Interviewer: The target is a CopG domain DNA-binding protein from the Asgard group, and the site is a largely helical surface in its C-terminal half. The binder is a nanobody.

Target sequence: MYTIEMKTVTARLSKDMIKKLELLAEEEHIDRSELIRRVLDIGIQQFLLERALKAYRERRVSLWRAASMAEVPLRVMMSAAAEASIPIYYDEEDLESDLAFVKGQSSQ

Starting nanobody: QLQLVESGGGLVQAGGSMRLSCAASGSIRYSMMGWHRQAPGKQRELVAAIFDGTTVYDDSVKGRFTISRDNTKNTVYLQMNSLKVEDTAVYYCARYSDSPYGKIYWGQGTQVTVSS

Predicted complex (target, then binder):
Amino acid sequence: MYTIEMKTVTARLSKDMIKKLELLAEEEHIDRSELIRRVLDIGIQQFLLERALKAYRERRVSLWRAASMAEVPLRVMMSAAAEASIPIYYDEEDLESDLAFVKGQSSQ
Amino acid sequence: QLQLVESGGGLVQAGGSMRLSCAASGSIRYSMMGWHRQAPGKQRELVAAIFDGTTVYDDSVKGRFTISRDNTKNTVYLQMNSLKVEDTAVYYCARYSDSPYGKIYWGQGTQVTVSS
């Protein structure tokens, strides 16, 4: 396990958002910093998923590449696409391209 | 963990047919699966791959080999027709990772020998 380097980032938040963060931290019995990290982790994952779904809907990436963009297993990406009413599309060119990538990554 | 067990290999005369099977110990429904082969003194090469209903083949086997799967049995097949001596190799089943950074899971392989 490598050492995790922590750095400070600041942002201005609305009074309403600050009140919500403080109430949630109190209810969860965790400090404010831990709550913020947890909320940001959830938000970042959702942001990545939405960006991947858009790229997939627009046919810019294969289903497998969309899963990589979203940092989720392929099964999860397929469920997300189905929930977004995006038809599953995966042609021969997609499969060839994804296989070439996997071979390049899995040699070692 | 996940195991892949190939079967169906053996000795066959040129022009003959053979069907290989690969039984997986877990679900393959959402997996990219394939067959590779390795002839003596050569590198392991892709023969065919399948994901969902989409298939690809190496040019040397296109029209002669057919990859398919049965998700209810967690089994992948390779139907090999019009076999040639050049098809002689150890054939390996492969399950590709769900992630682009994962590893390929290989079976132990099954020998296919095509005699003239």
């Amino acid at each position: 396990m490598y050492t995790i380097e922590m750095k400070t980032v600041t942002a201005r938040l609305s009074k309403d958002m600050i009140k919500k963060l403080e109430l949630l931290a109190e209810e969860e019995h965790i400090d404010r910093s831990e709550l913020i990290r947890r909320v940001l982790d959830i938000g970042i994952q959702q942001f990545l998923l939405e960006r991947a779904l858009k790229a997939y809907r627009e046919r810019r990436v294969s289903l497998w590449r969309a899963a990589s963009m979203a940092e989720v297993p392929l099964r999860v990406m397929m469920s997300a696409a189905a929930e977004a009413s995006i038809p599953i599309y995966y042609d021969e060119e997609d499969l060839e391209s994804d296989l070439a990538f996997v071979k390049g990554q899995s040699s070692q | 963990q996940l195991q892949l067990v190939e079967s169906g290999g053996g000795l066959v005369q040129a022009g003959g047919s053979m069907r290989l099977s690969c039984a997986a110990s877990g679900s393959i429904r959402y997996s990219m699966m394939g067959w590779h082969r390795q002839a003596p003194g050569k590198q392991r090469e892709l023969v065919a791959a399948i994901f969902d209903g989409t298939t690809v083949y190496d040019d040397s086997v296109k029209g002669r080999f057919t990859i398919s799967r049965d998700n209810t049995k967690n089994t992948v097949y390779l139907q090999m027709n019009s076999l040639k001596v050049e098809d002689t190799a150890v054939y390996y089943c492969a399950r590709y990772s769900d992630s682009p950074y994962g590893k390929i899971y290989w079976g132990q392989g099954t020998q296919v020998t095509v005699s003239s």

How do the two meet?

Designer: All structures and outcomes here are computed predictions, not measurements. Numbering runs sequentially along each chain, not by an antibody scheme.

In the binder's CDR1 loop, Tyr30 lies against target Arg75 and Met78, and Met32 against Trp64, Leu95 and Leu99. In CDR2, Ala49 touches target Leu99, Phe51 meets Leu74 and Tyr90, and Thr54 and Val56 cover the area around Glu92 and Leu95. In CDR3, Tyr96 rests on target Leu99 and Val102, Pro100 on Trp64 and Ser68, and Ile104 on Ser106.

Interviewer: What does mutating the binder's phenylalanine 51 to methionine do?

Designer: Predicted affinity is about unchanged. Methionine packs against target Leu74 and Tyr90 as the ring does, which suggests that a flexible hydrophobic chain can stand in here. The backbone of binder Ser97 also gains a hydrogen bond to target Trp64, without net benefit. The starting design remains the best design so far.

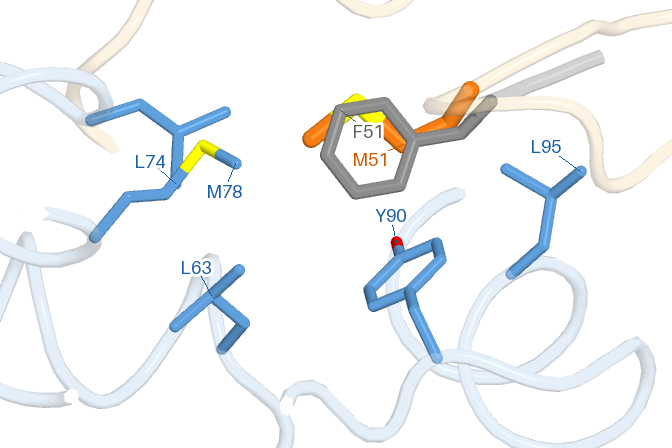
Phenylalanine 51 (gray) to methionine (orange), with target Leu74, Met78, Tyr90 and Leu95 in blue. Here and below, any dashes link polar atoms that lie close in one sampled model; the description keeps to bonds found in a majority of the models.

Interviewer: And tyrosine 30 to glycine, in CDR1?

Designer: That mutant is predicted to bind more weakly. Tyrosine offers a broad face to target Arg75 and Met78, and glycine has no side chain to replace it. The mutant cannot be placed reliably on the target, so lost packing, perhaps with a looser loop, is only an inference. Tyr30 stays.

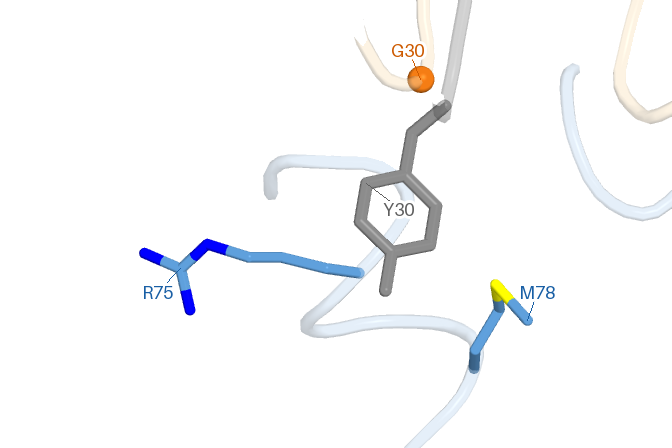
Tyrosine 30 to glycine, beside target Arg75 and Met78.

Interviewer: How about phenylalanine 51 to arginine?

Designer: It is inferior by the score, so Phe51 is kept. There is no trustworthy model of the new contacts. Since phenylalanine and methionine both suit target Leu74 and Tyr90, the likely difficulty is putting a charge into a hydrophobic patch, where it would have to shed its surrounding water.

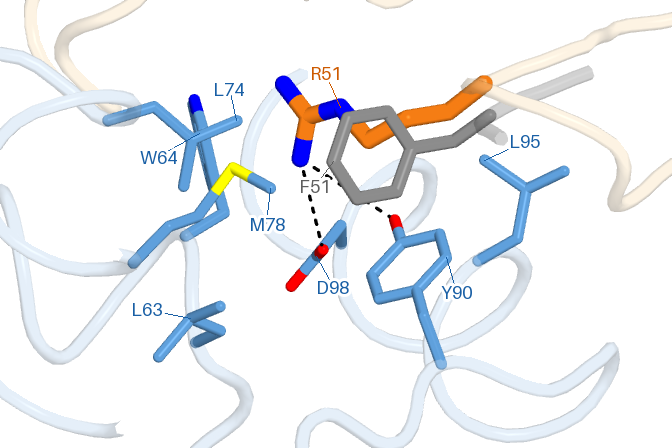
Phenylalanine 51 to arginine, among target Trp64, Leu74, Tyr90 and Asp98.

Interviewer: What happens with alanine 49 to isoleucine, also in CDR2?

Designer: Predicted affinity falls, and alanine stays. Its methyl group already reaches target Leu99, so there may be no room for a larger branched chain, even a hydrophobic one. That reading is tentative, because the mutant's position on the target is uncertain.

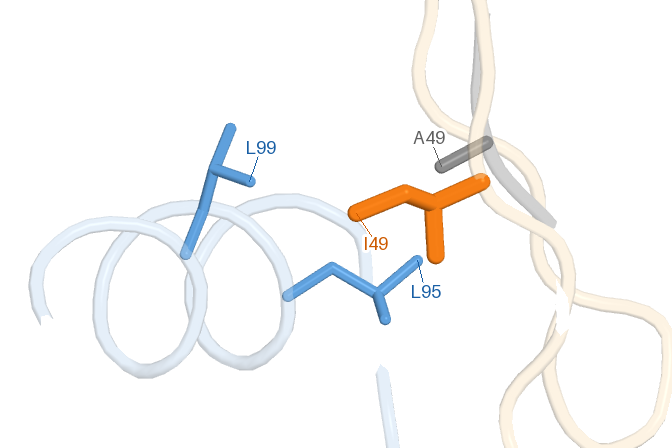
Alanine 49 to isoleucine, near target Leu95 and Leu99.

Interviewer: In CDR3, what about serine 99 to tyrosine?

Designer: This mutant is predicted to bind more tightly. Serine only grazes target Trp64, whereas tyrosine lies along the target loop of Glu71, Val72 and Pro73. Aromatic rings often pack well against proline.

Binder Asp98 also settles against target Trp64 and Leu74 and hydrogen-bonds to the Leu74 backbone, while binder Pro100 leaves target Ser68. The gain may come from both the ring and its neighbor's new contacts. This becomes the best design so far.

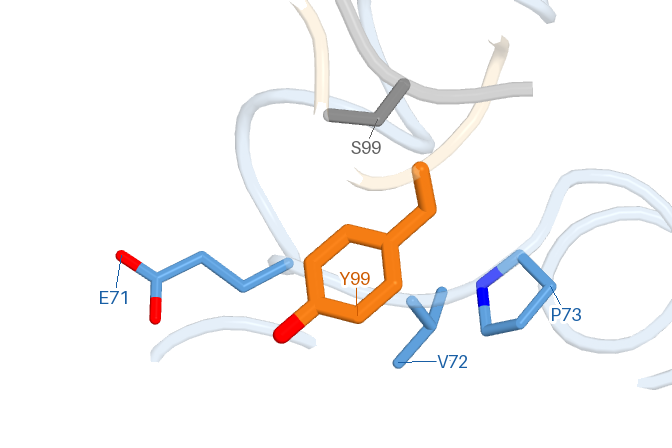
Serine 99 to tyrosine, with target Glu71, Val72 and Pro73.

Interviewer: With Tyr99 in place, how does phenylalanine 51 to methionine fare?

Designer: It is about level by the score. In this background the ring touches target Trp64, Leu74 and Tyr90. Methionine keeps the latter two and trades Trp64 for Leu95, apparently an even exchange of hydrophobic contacts. Phe51 is retained.

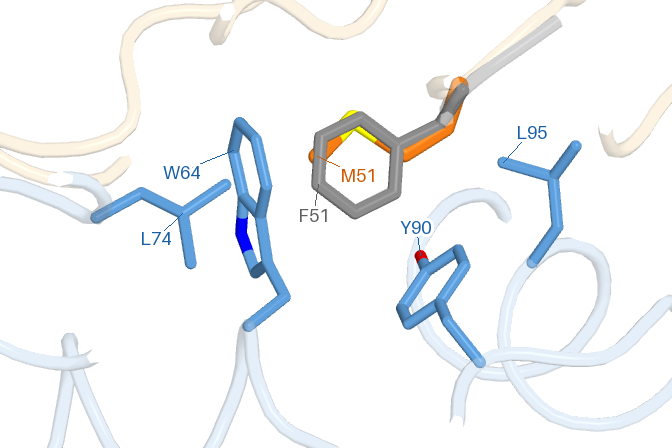
Phenylalanine 51 to methionine, with target Trp64, Leu74, Tyr90 and Leu95.

Interviewer: What does tyrosine 96 to leucine do in CDR3?

Designer: It is predicted to destabilize the complex. Tyrosine packs against target Leu99 and Val102, but leucine merely brushes them and Trp64. Binder Asp98 also loses its packing against target Trp64 and Leu74. Hydrophobic character alone seems insufficient without the ring's reach, and Tyr96 stays.

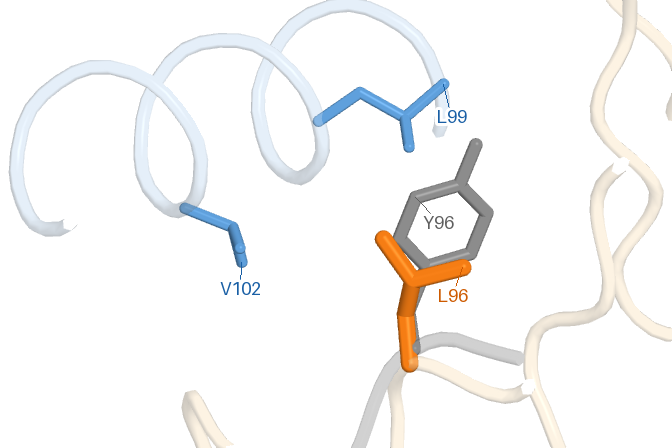
Tyrosine 96 to leucine, beside target Leu99 and Val102.

Interviewer: And tyrosine 99 to arginine?

Designer: Predicted affinity falls. Arginine could in principle pair with target Glu71, but in the model it only skims Trp64 and Pro73, giving up tyrosine's fit along the loop. Binder Asp98 loses its packing and its hydrogen bond to target Leu74. Binder Pro100 regains target Ser68, evidently too little compensation, and the mutation is dropped.

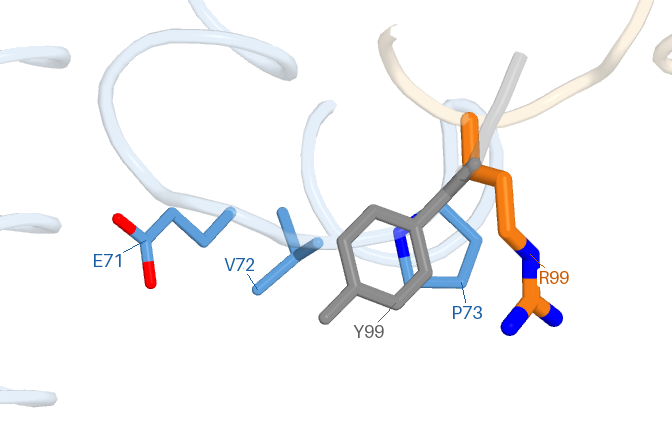
Tyrosine 99 to arginine, near target Glu71, Val72 and Pro73.

Interviewer: What about the opposite charge, tyrosine 99 to glutamate?

Designer: By the score it is inferior to the best design so far. Glutamate finds no lasting contact where tyrosine covers the target loop, and repulsion from target Glu71 may contribute. Nearby, binder Pro100 picks up that same Glu71, while binder Tyr101 loses target Ser68.

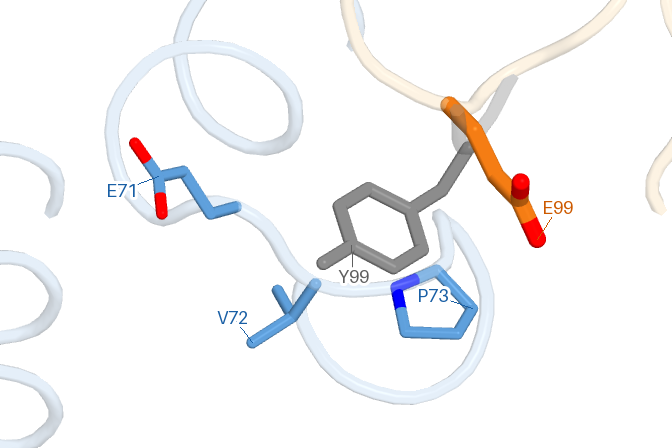
Tyrosine 99 to glutamate, with target Glu71, Val72 and Pro73.

Interviewer: How does tyrosine 99 to lysine compare?

Designer: It is predicted to bind more weakly, so Tyr99 carries forward. Lysine has no consistent hold on the target, and binder Asp98 and Tyr101 lose their packing against target Leu74 and Ser68, respectively. With serine and both signs of charge behind tyrosine, the simplest inference is that this loop favors a broad, uncharged ring.

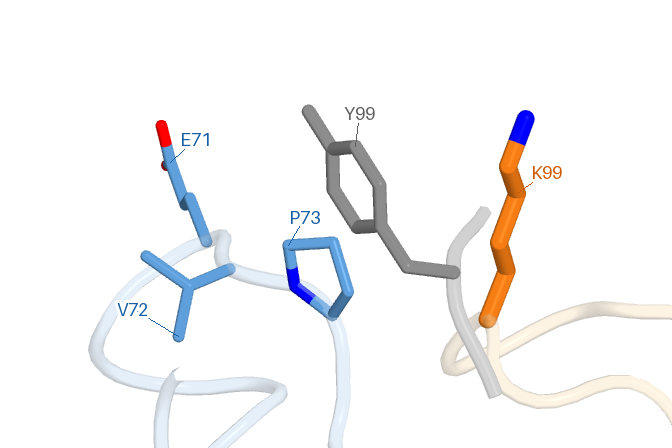
Tyrosine 99 to lysine, beside target Glu71, Val72 and Pro73.

Interviewer: Further along CDR3, what comes of glycine 102 to threonine?

Designer: Predicted affinity holds about steady. Glycine hardly reaches target Gln105 and Ser106, while threonine packs against target Val102 and Gln105. However, binder Tyr101 loses target Ser68, which may offset the new packing. The mutation is not kept.

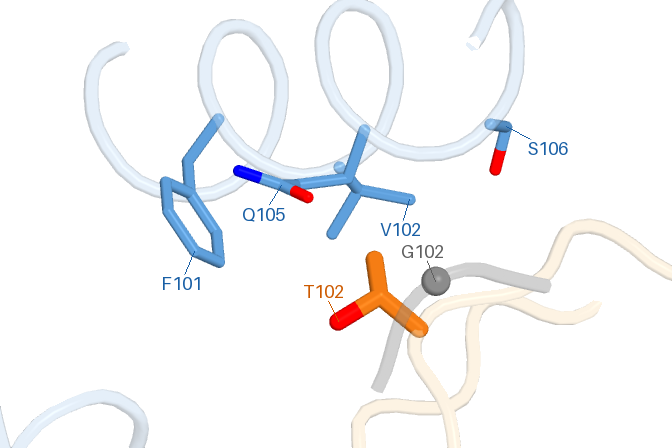
Glycine 102 to threonine, with target Phe101, Val102, Gln105 and Ser106.

Interviewer: And glycine 102 to aspartate?

Designer: The two are comparable by the score, and glycine stays. Aspartate makes no persistent contact, but glycine's touch on target Gln105 and Ser106 is faint anyway, so there is probably little to lose.

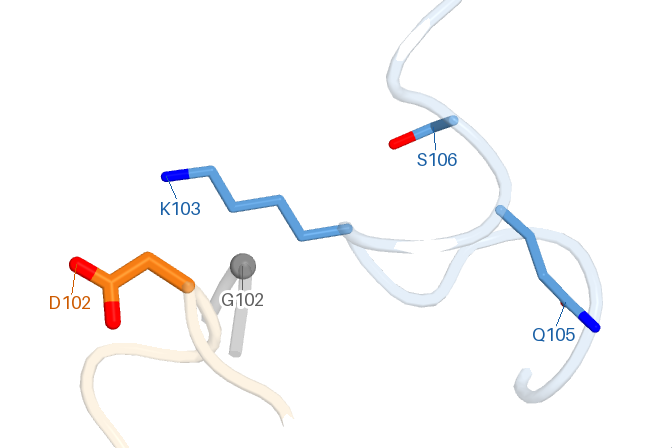
Glycine 102 to aspartate, near target Lys103, Gln105 and Ser106.

Interviewer: Back in CDR2, what about alanine 49 to lysine?

Designer: Predicted affinity falls sharply, and Ala49 remains. No dependable bound arrangement emerges, but a long charged chain would replace a methyl group facing target Leu99. Together with the isoleucine result, this suggests that space is tight, with burial of a charge as a possible further cost.

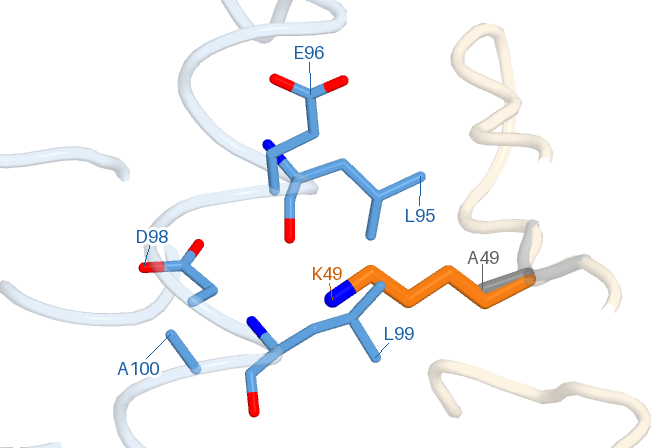
Alanine 49 to lysine, overlaid on the earlier design's pose, with target Leu95, Glu96, Asp98 and Leu99.

Interviewer: What does glycine 102 to tyrosine do?

Designer: It is predicted to stabilize the complex. Where glycine offers almost no contact, tyrosine packs against target Trp64, Phe101 and Gln105 and hydrogen-bonds to Ser68. Its ring reaches aromatic partners that threonine and aspartate do not, which plausibly explains the difference.

Elsewhere, binder Met32 gains target Asp98, binder Leu46 replaces Ala49 against target Leu99, and binder Tyr101 loses target Ser68. The best design so far now carries Tyr99 and Tyr102.

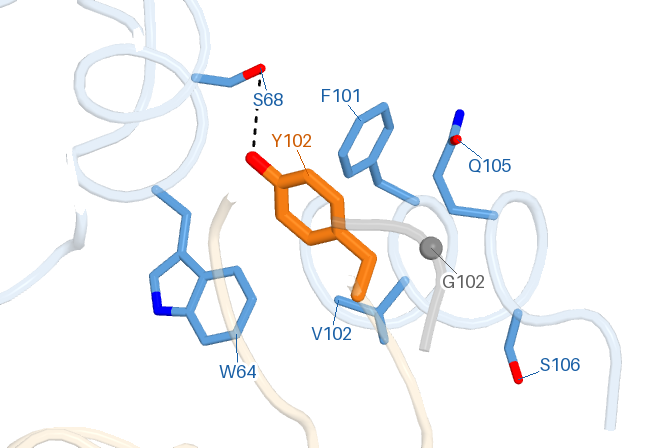
Glycine 102 to tyrosine, among target Trp64, Ser68, Phe101 and Gln105.

Interviewer: How about threonine 55 to valine, in CDR2?

Designer: It is predicted to bind about as tightly. The mutation swaps a hydroxyl for a methyl group on a similar shape, and either residue makes only glancing contact with target Glu92 and Leu95. The position appears peripheral, and Thr55 stays.

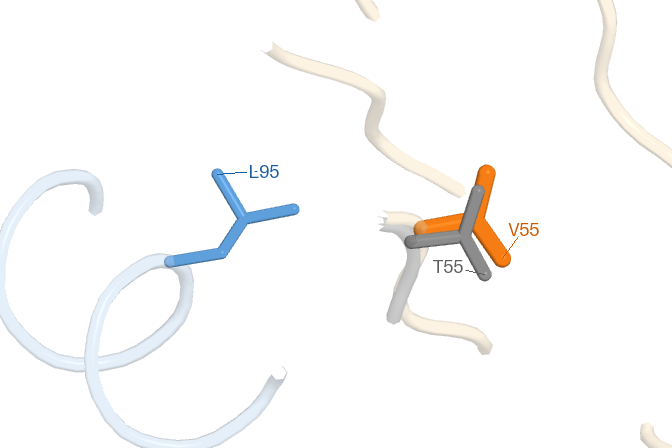
Threonine 55 to valine, near target Leu95.

Interviewer: And methionine 32 to isoleucine, in CDR1?

Designer: Predicted affinity rises, and the mutation is kept. Both side chains pack against target Trp64, Leu95, Asp98 and Leu99, so those contacts do not explain the gain. The stiffer, branched isoleucine may seat its surroundings differently: binder Tyr30 now reaches target Leu74, and binder Ala49 returns to target Leu99 in place of Leu46.

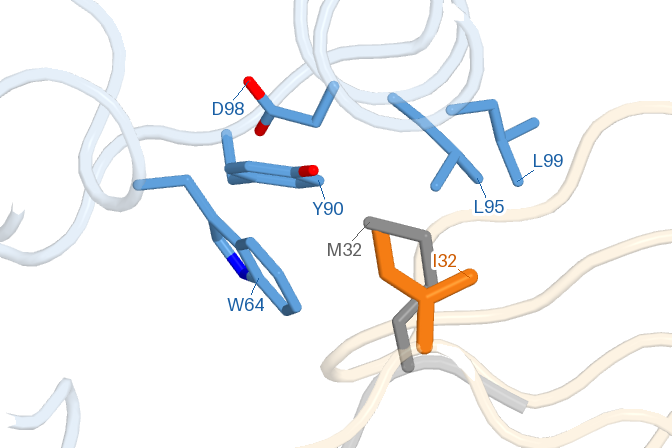
Methionine 32 to isoleucine, with target Trp64, Leu95, Asp98 and Leu99.

Interviewer: Which design is best overall?

Designer: The one combining methionine 32 to isoleucine, serine 99 to tyrosine and glycine 102 to tyrosine. It is far superior to the start by the score, although its interface is predicted with only moderate confidence.

Final sequence: QLQLVESGGGLVQAGGSMRLSCAASGSIRYSIMGWHRQAPGKQRELVAAIFDGTTVYDDSVKGRFTISRDNTKNTVYLQMNSLKVEDTAVYYCARYSDYPYYKIYWGQGTQVTVSS

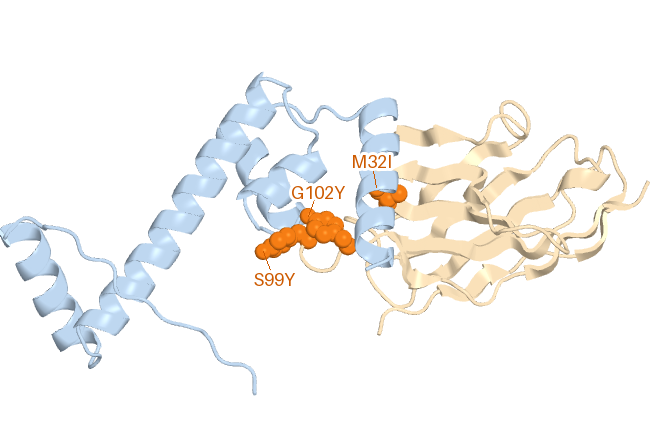
The whole final complex, with the target pale blue, the binder pale orange and the side chains that differ from the start as orange spheres.

Interviewer: What does this target want from a binder?

Designer: The predictions favor hydrophobic packing around target Trp64, Leu74, Leu95 and Leu99. On the binder, that means isoleucine at 32, a small alanine at 49, and phenylalanine or methionine at 51, with Tyr30 covering target Arg75 and Met78.

In CDR3 they favor tyrosines: at 96 for target Leu99 and Val102, at 99 for the loop from Glu71 to Pro73, and at 102 for Trp64 and Phe101. Binder Thr54 and Asp98 hydrogen-bond to the target backbone, and Val56 and Ile104 add packing, though no mutant tests these four.

The predictions argue against bulk at binder position 49, especially lysine, and against arginine at 51, either charge at 99, and giving up the rings at 30 or 96.